# Substitutions at the interface of a nanobody and a histidine kinase

The starting design was a 118-residue nanobody (VHH), modelled against a largely helical surface of a Roseobacteraceae histidine kinase, possibly a single domain of that protein. All structures and binding changes described here were computed, not measured in the laboratory.

Target sequence: MTISESPSSVGSKMIDWAYVNGLRAGIGQDSFNEIVQVFFDETEDTLKRLEDAHRPIDITEELHFLQGSALNMGFVGFSAECRKSHDMSTDNADDMRHTAGLLATYAKSKTLFLSALSETGLR

Starting nanobody: EVQLQASGGGLVQPGGSLRLSCAASGITVSDNVMSWYRQAPGKQREVVATIITSRSTSYQDSVEGRFTISRDMAKNTVYLQMNSLKPEDTAVYFCNALRFQRPPGQYWGQGTQVTVSS

Predicted structure:
Amino acid sequence: MTISESPSSVGSKMIDWAYVNGLRAGIGQDSFNEIVQVFFDETEDTLKRLEDAHRPIDITEELHFLQGSALNMGFVGFSAECRKSHDMSTDNADDMRHTAGLLATYAKSKTLFLSALSETGLR
Amino acid sequence: EVQLQASGGGLVQPGGSLRLSCAASGITVSDNVMSWYRQAPGKQREVVATIITSRSTSYQDSVEGRFTISRDMAKNTVYLQMNSLKPEDTAVYFCNALRFQRPPGQYWGQGTQVTVSS
């Protein structure tokens, strides 16, 4: 099963397809589909909390969660953005600009991920 | 601190059985994707069996019907029951935990040697 190395990925590091393909092969399609849905649900819930400027949250903990969870699903570009934002949140206070960047990177990553899976007939 | 302690390996004759145990601390086994991997000398580490949070299980084709993964929540332990062992099952076996919930992470236990030899 090989989704990685599409022609559109010149220098791109959004999704580590070698890792994703290995995970899917290792745990099986049904298990893979289940953990993908868990990943989307948890990530999107967390991003919604980061957008909610009214609600007090521990931004450092949320970014740590996003970074680790994304890495475990092979969303390496999004994980790197989460790490960058975490480093900035401990040194700078421009959280709104970093949140917008995180949302954009996640949306791009998710679209790429789902498009590749749909093209192969994988779920 | 998360620790996975794999045990239960040994020397067994072909056709024999072994039960591997992976005792976890710092995580709850039902909250993780728990897997057994194995690595034979000179080979890449490969997944053998997986049990996910919903209790669904998955097996490598070469072991399906012979191996059973299970978990005991009271002991926070995952087991691999290995029946009808063959020489090609000889490897170091590792327990793995993969978590997408809080806190996210991936953890490996130390290996336990399984040797199937007549």

Residues are numbered sequentially along each chain, not by an antibody scheme. In CDR2, T50, I52, S54 and S58 met target I27, S31 and E34, while framework V47 rested on target G26. In CDR3, F100 lay among target I35, F39, N72 and M73, R102 paired with target E62, and P104 covered target F65, G68 and S69. Nanobody L98, R99 and G105 also contacted target N72. Each trial modified the best design so far, called the reference, and was compared with it.

## Trial 1: S56Y and S58T

In CDR2, S56 had no stable contact, while S58 hydrogen-bonded to the backbone of target I27. With both substitutions, predicted binding was weaker, and the reference stood. No reliable pose emerged. The added methyl at position 58 may have disturbed its hydrogen bond, but neither substitution was tested alone.

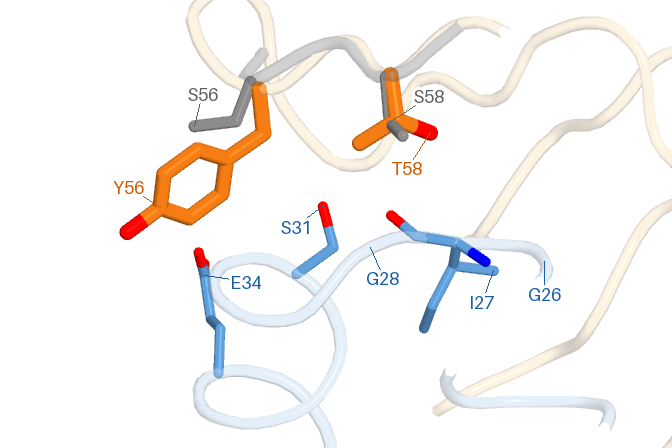
S56Y and S58T laid onto the earlier pose near target G26, I27, G28, S31 and E34, with old side chains gray, new ones orange and target residues blue. Here and below, any dashes link polar atoms that lie close in one sampled model; a bond that most other predictions lack is treated as absent in the text.

## Trial 2: I52S and S56Y

S56Y was next combined with serine in place of CDR2 I52, which lay against target S31 and E34. The predicted effect was positive, and both were carried forward. S52 still touched target S31 and hydrogen-bonded to E34, while Y56 rested on target D30. Nanobody T53 and S54 gained bonds to target E34, although S58 lost target I27, and L98 and R99 lost target N72. A small hydroxyl side chain probably suited the glutamate better than isoleucine did, but the two contributions could not be separated.

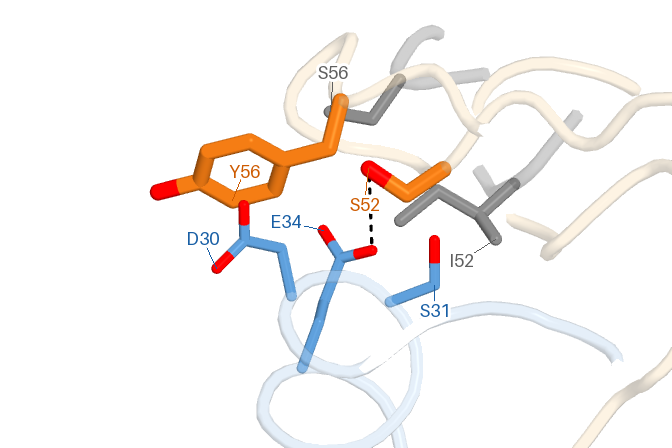
I52S and S56Y beside target D30, S31 and E34.

## Trial 3: S52L and G105L

Leucines replaced S52, a partner of target S31 and E34, and CDR3 G105, which grazed target N72. Predicted affinity decreased sharply, and the pair was discarded. The nanobody could not be placed reliably. Losing the hydroxyl or crowding the glycine site could each have been responsible.

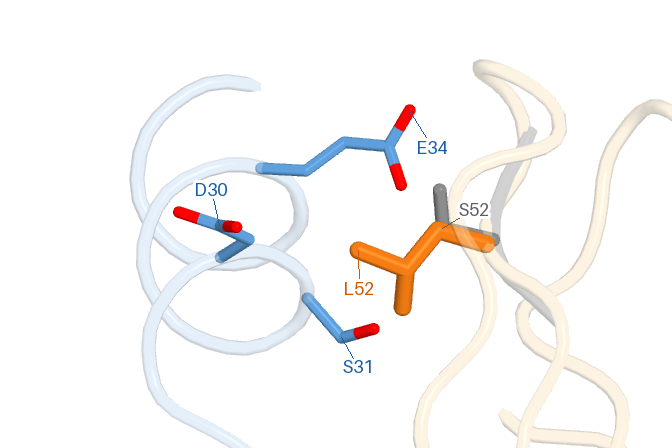
S52L laid onto the earlier pose, with target D30, S31 and E34.

## Trial 4: V33I

V33 in CDR1, which touched target I35, was enlarged by one carbon. The variant was inferior by the score and was dropped. Its pose was uncertain, so a lack of room for isoleucine was only a tentative explanation.

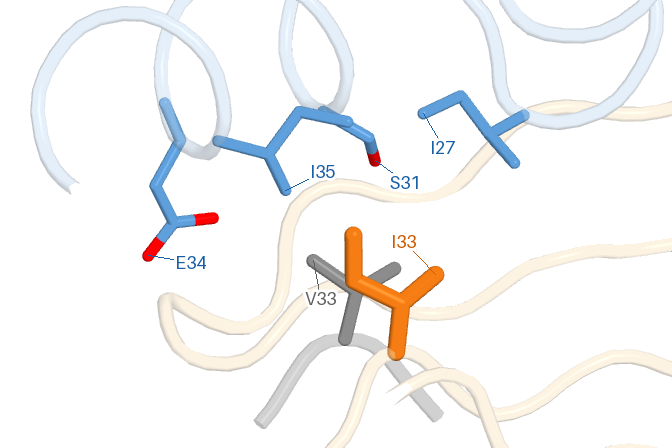
V33I with target I27, S31, E34 and I35.

## Trial 5: N32S

Serine replaced the neighboring N32, which had no lasting target contact. Predicted binding was much stronger, and the variant became the reference. S32 made no lasting contact either, and nanobody Q101 lost touch with target E42. The contacts did not explain the gain; an effect on the shape of CDR1 was one possibility.

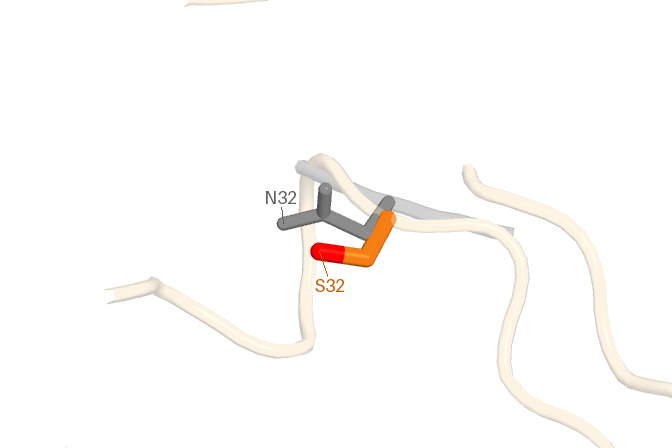
N32S, with no target residue near enough to be drawn.

## Trial 6: R102Y

R102 in CDR3 formed a salt bridge with target E62, hydrogen-bonded to T46 and lay against F65, despite the nearby positive charge of target R49. Its replacement by tyrosine was computed to be highly unfavorable, so arginine stayed. Y102 only brushed target E61 and F65, suggesting that arginine's charge and reach outweighed any repulsion.

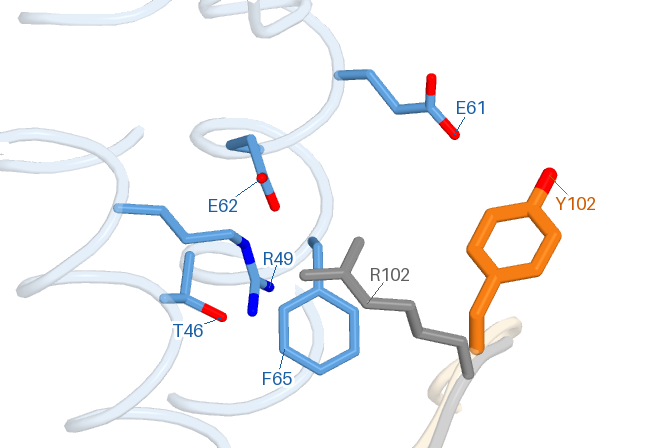
R102Y with target T46, R49, E61, E62 and F65.

## Trial 7: F100M

Methionine replaced F100, the CDR3 ring lying among target I35, F39, N72 and M73. Predicted binding was essentially unchanged, and phenylalanine was retained. M100 touched those same residues and target V38, while nanobody Q101 regained target E42. This mostly hydrophobic patch apparently accepted a flexible nonpolar chain as readily as a ring.

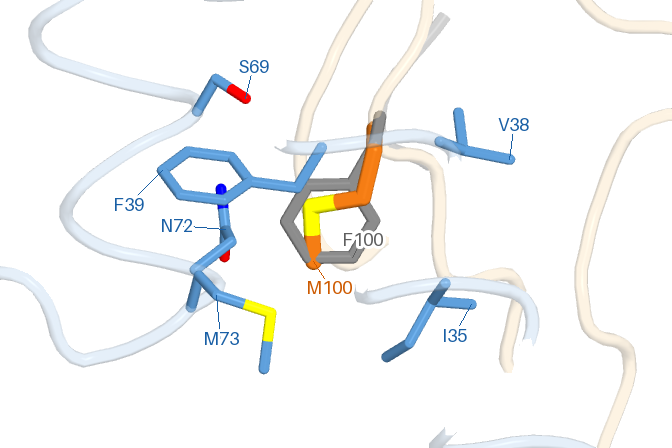
F100M among target I35, V38, F39, S69, N72 and M73.

## Trial 8: T53N and R102P

This trial altered CDR2 T53, hydrogen-bonded to target E34, together with R102, the partner of target T46, E62 and F65. The predicted effect was strongly negative, and neither was kept. The nanobody adopted a different pose, with N53 skimming target F65, S69 and N72 and P102 lacking a stable partner. Loss of arginine probably contributed, as in trial 6, and proline may also have constrained the loop.

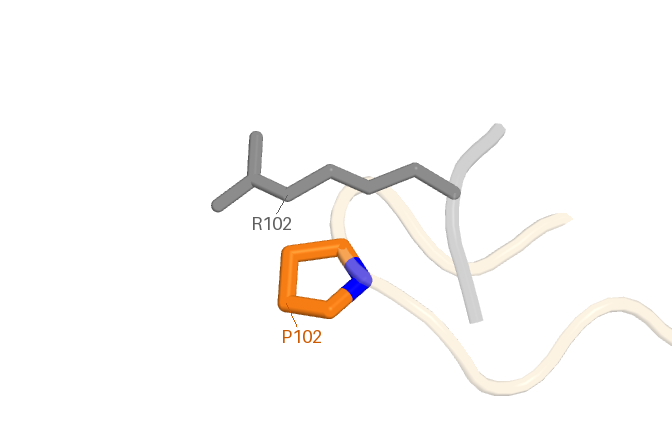
R102P with the old binder laid onto the new pose and no target residue close enough to draw.

## Trial 9: T53S

Serine removed a methyl from T53 while preserving the hydroxyl that bonded to target E34. Predicted affinity increased, and the substitution joined the reference. S53 bonded to that glutamate through both backbone and side chain, perhaps because the smaller residue let the loop settle closer.

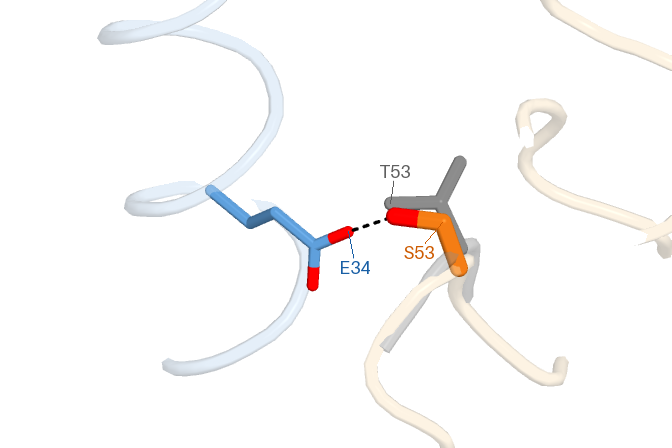
T53S beside target E34.

## Trial 10: L98S and P104T

In CDR3, L98 lightly touched target L23 and I35, and P104 rested on target F65. Replacing both made predicted binding much weaker, leaving the reference unchanged. S98 grazed target N72, and T104 contacted target F65, G68 and S69. Nanobody R99 and Q106 gained hydrogen bonds to target N72, but R102 lost its bond to target T46. Proline's rigidity may have mattered more than the added contacts, although its role was not isolated.

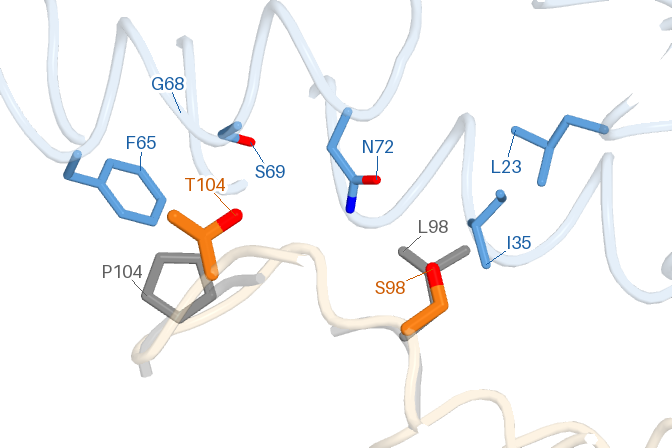
L98S and P104T with target L23, I35, F65, G68, S69 and N72.

## Trial 11: S54D and Y56E

Acidic residues replaced CDR2 S54, hydrogen-bonded to target E34, and Y56, which lay on target D30. The pair was far inferior by the score and was rejected. D54 sat near target E34 without the former bonds, and E56 lay against target D30. Repulsion between like charges was the likely cause.

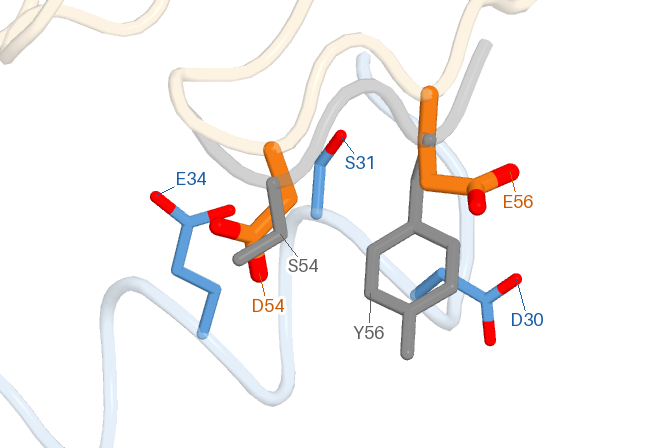
S54D and Y56E beside target D30, S31 and E34.

## Trial 12: L98N and F100Y

Asparagine replaced L98, in marginal contact with target L23 and I35, and tyrosine replaced F100, then touching target I35, V38, F39, N72 and M73. The combination was computed to be favorable and became the reference. Y100 kept most of that packing and hydrogen-bonded to the backbone and side chain of target N72. Nanobody N98 and the R99 backbone also bonded to it, while Q106 gained a bond to target Y19. This polar network plausibly explained the gain, which belonged to the pair jointly.

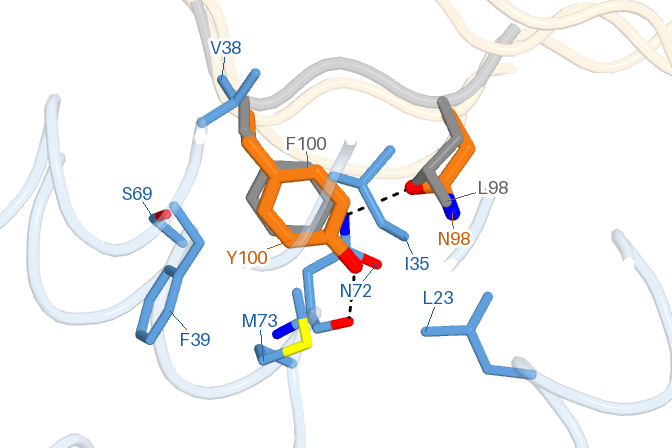
L98N and F100Y with target L23, I35, V38, F39, S69, N72 and M73.

## Trial 13: Q106I

Isoleucine replaced CDR3 Q106, the hydrogen-bond partner of target Y19. Predicted affinity decreased greatly, so glutamine remained. No dependable pose was obtained, but the inability of a nonpolar side chain to bond with tyrosine offered a plausible reason.

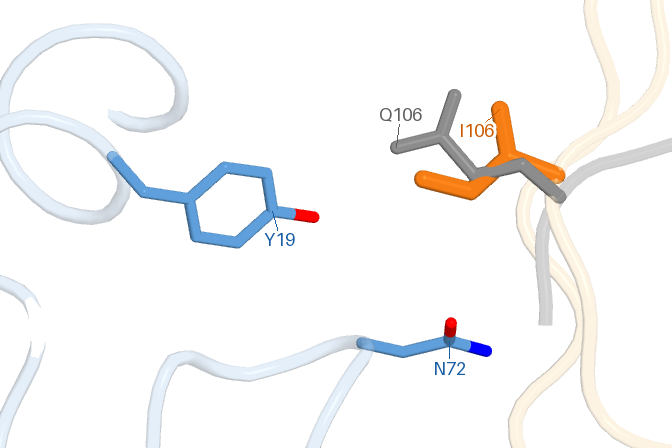
Q106I with target Y19 and N72.

## Trial 14: Y100N and G105T

Nanobody Y100 covered the hydrophobic patch and bonded to target N72, which G105 only grazed. Substituting both had a large negative predicted effect, and the reference was kept. The pose was unresolved. Asparagine may have been too small and polar for the patch, or threonine too bulky for the glycine site.

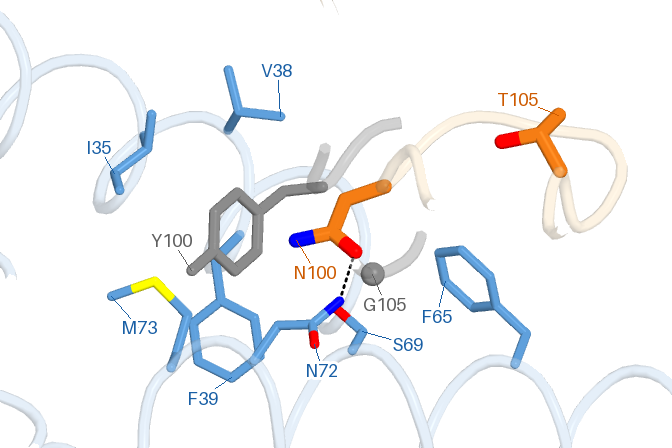
Y100N and G105T with target I35, V38, F39, F65, S69, N72 and M73.

## Trial 15: S53H and Q101I

In the reference, the S53 backbone bonded to target E34, and CDR3 Q101 touched target V38. The predicted effect of replacing both was neutral, and neither substitution was adopted. H53 kept the backbone bond and lay against target E34 and V38, I101 met target E42, and R102 lost its bond to target T46. The new packing may have offset that loss.

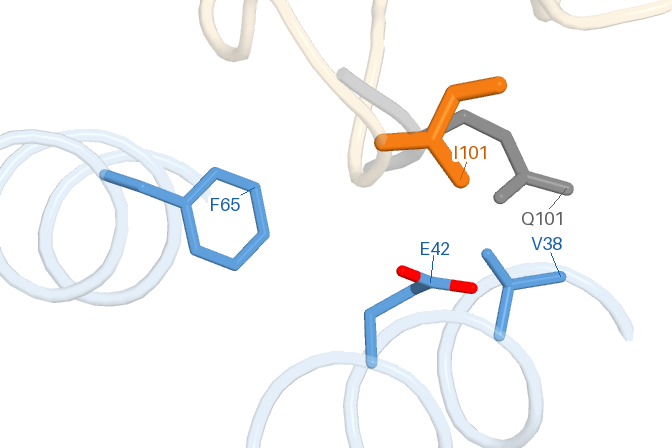
Q101I with target V38, E42 and F65.

## The design carrying N32S, I52S, T53S, S56Y, L98N and F100Y

The best design came from trial 12. Its interface was modelled with confidence, and its predicted binding was much stronger than that of the starting nanobody.

Final sequence: EVQLQASGGGLVQPGGSLRLSCAASGITVSDSVMSWYRQAPGKQREVVATISSSRYTSYQDSVEGRFTISRDMAKNTVYLQMNSLKPEDTAVYFCNANRYQRPPGQYWGQGTQVTVSS

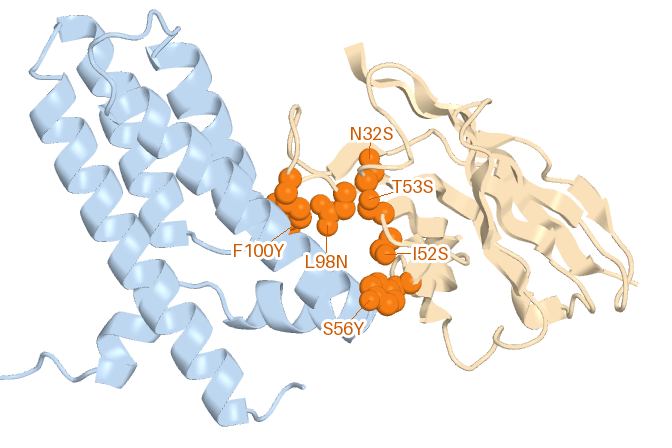
The final complex, with the target pale blue, the nanobody pale orange and side chains that differ from the start as orange spheres.

In CDR2, the predictions favored small, neutral hydrogen-bond donors at positions 52 to 54 around target E34, accompanied by tyrosine at 56 against target D30. In CDR3, they favored a large, mostly nonpolar residue at 100 against target I35, F39 and M73, preferably tyrosine paired with N98 so that both bonded to target N72. They also favored keeping R102 for target E62, T46 and F65, and Q106 for target Y19. Serine was preferred at CDR1 position 32, without an evident contact.

The predictions argued against enlarging nanobody V33 to isoleucine, removing R102 or the Q106 amide, and placing acids opposite target D30 and E34. On the weaker evidence of paired substitutions, they also discouraged a bulky nonpolar residue at nanobody position 52 and the replacement of P104 or G105.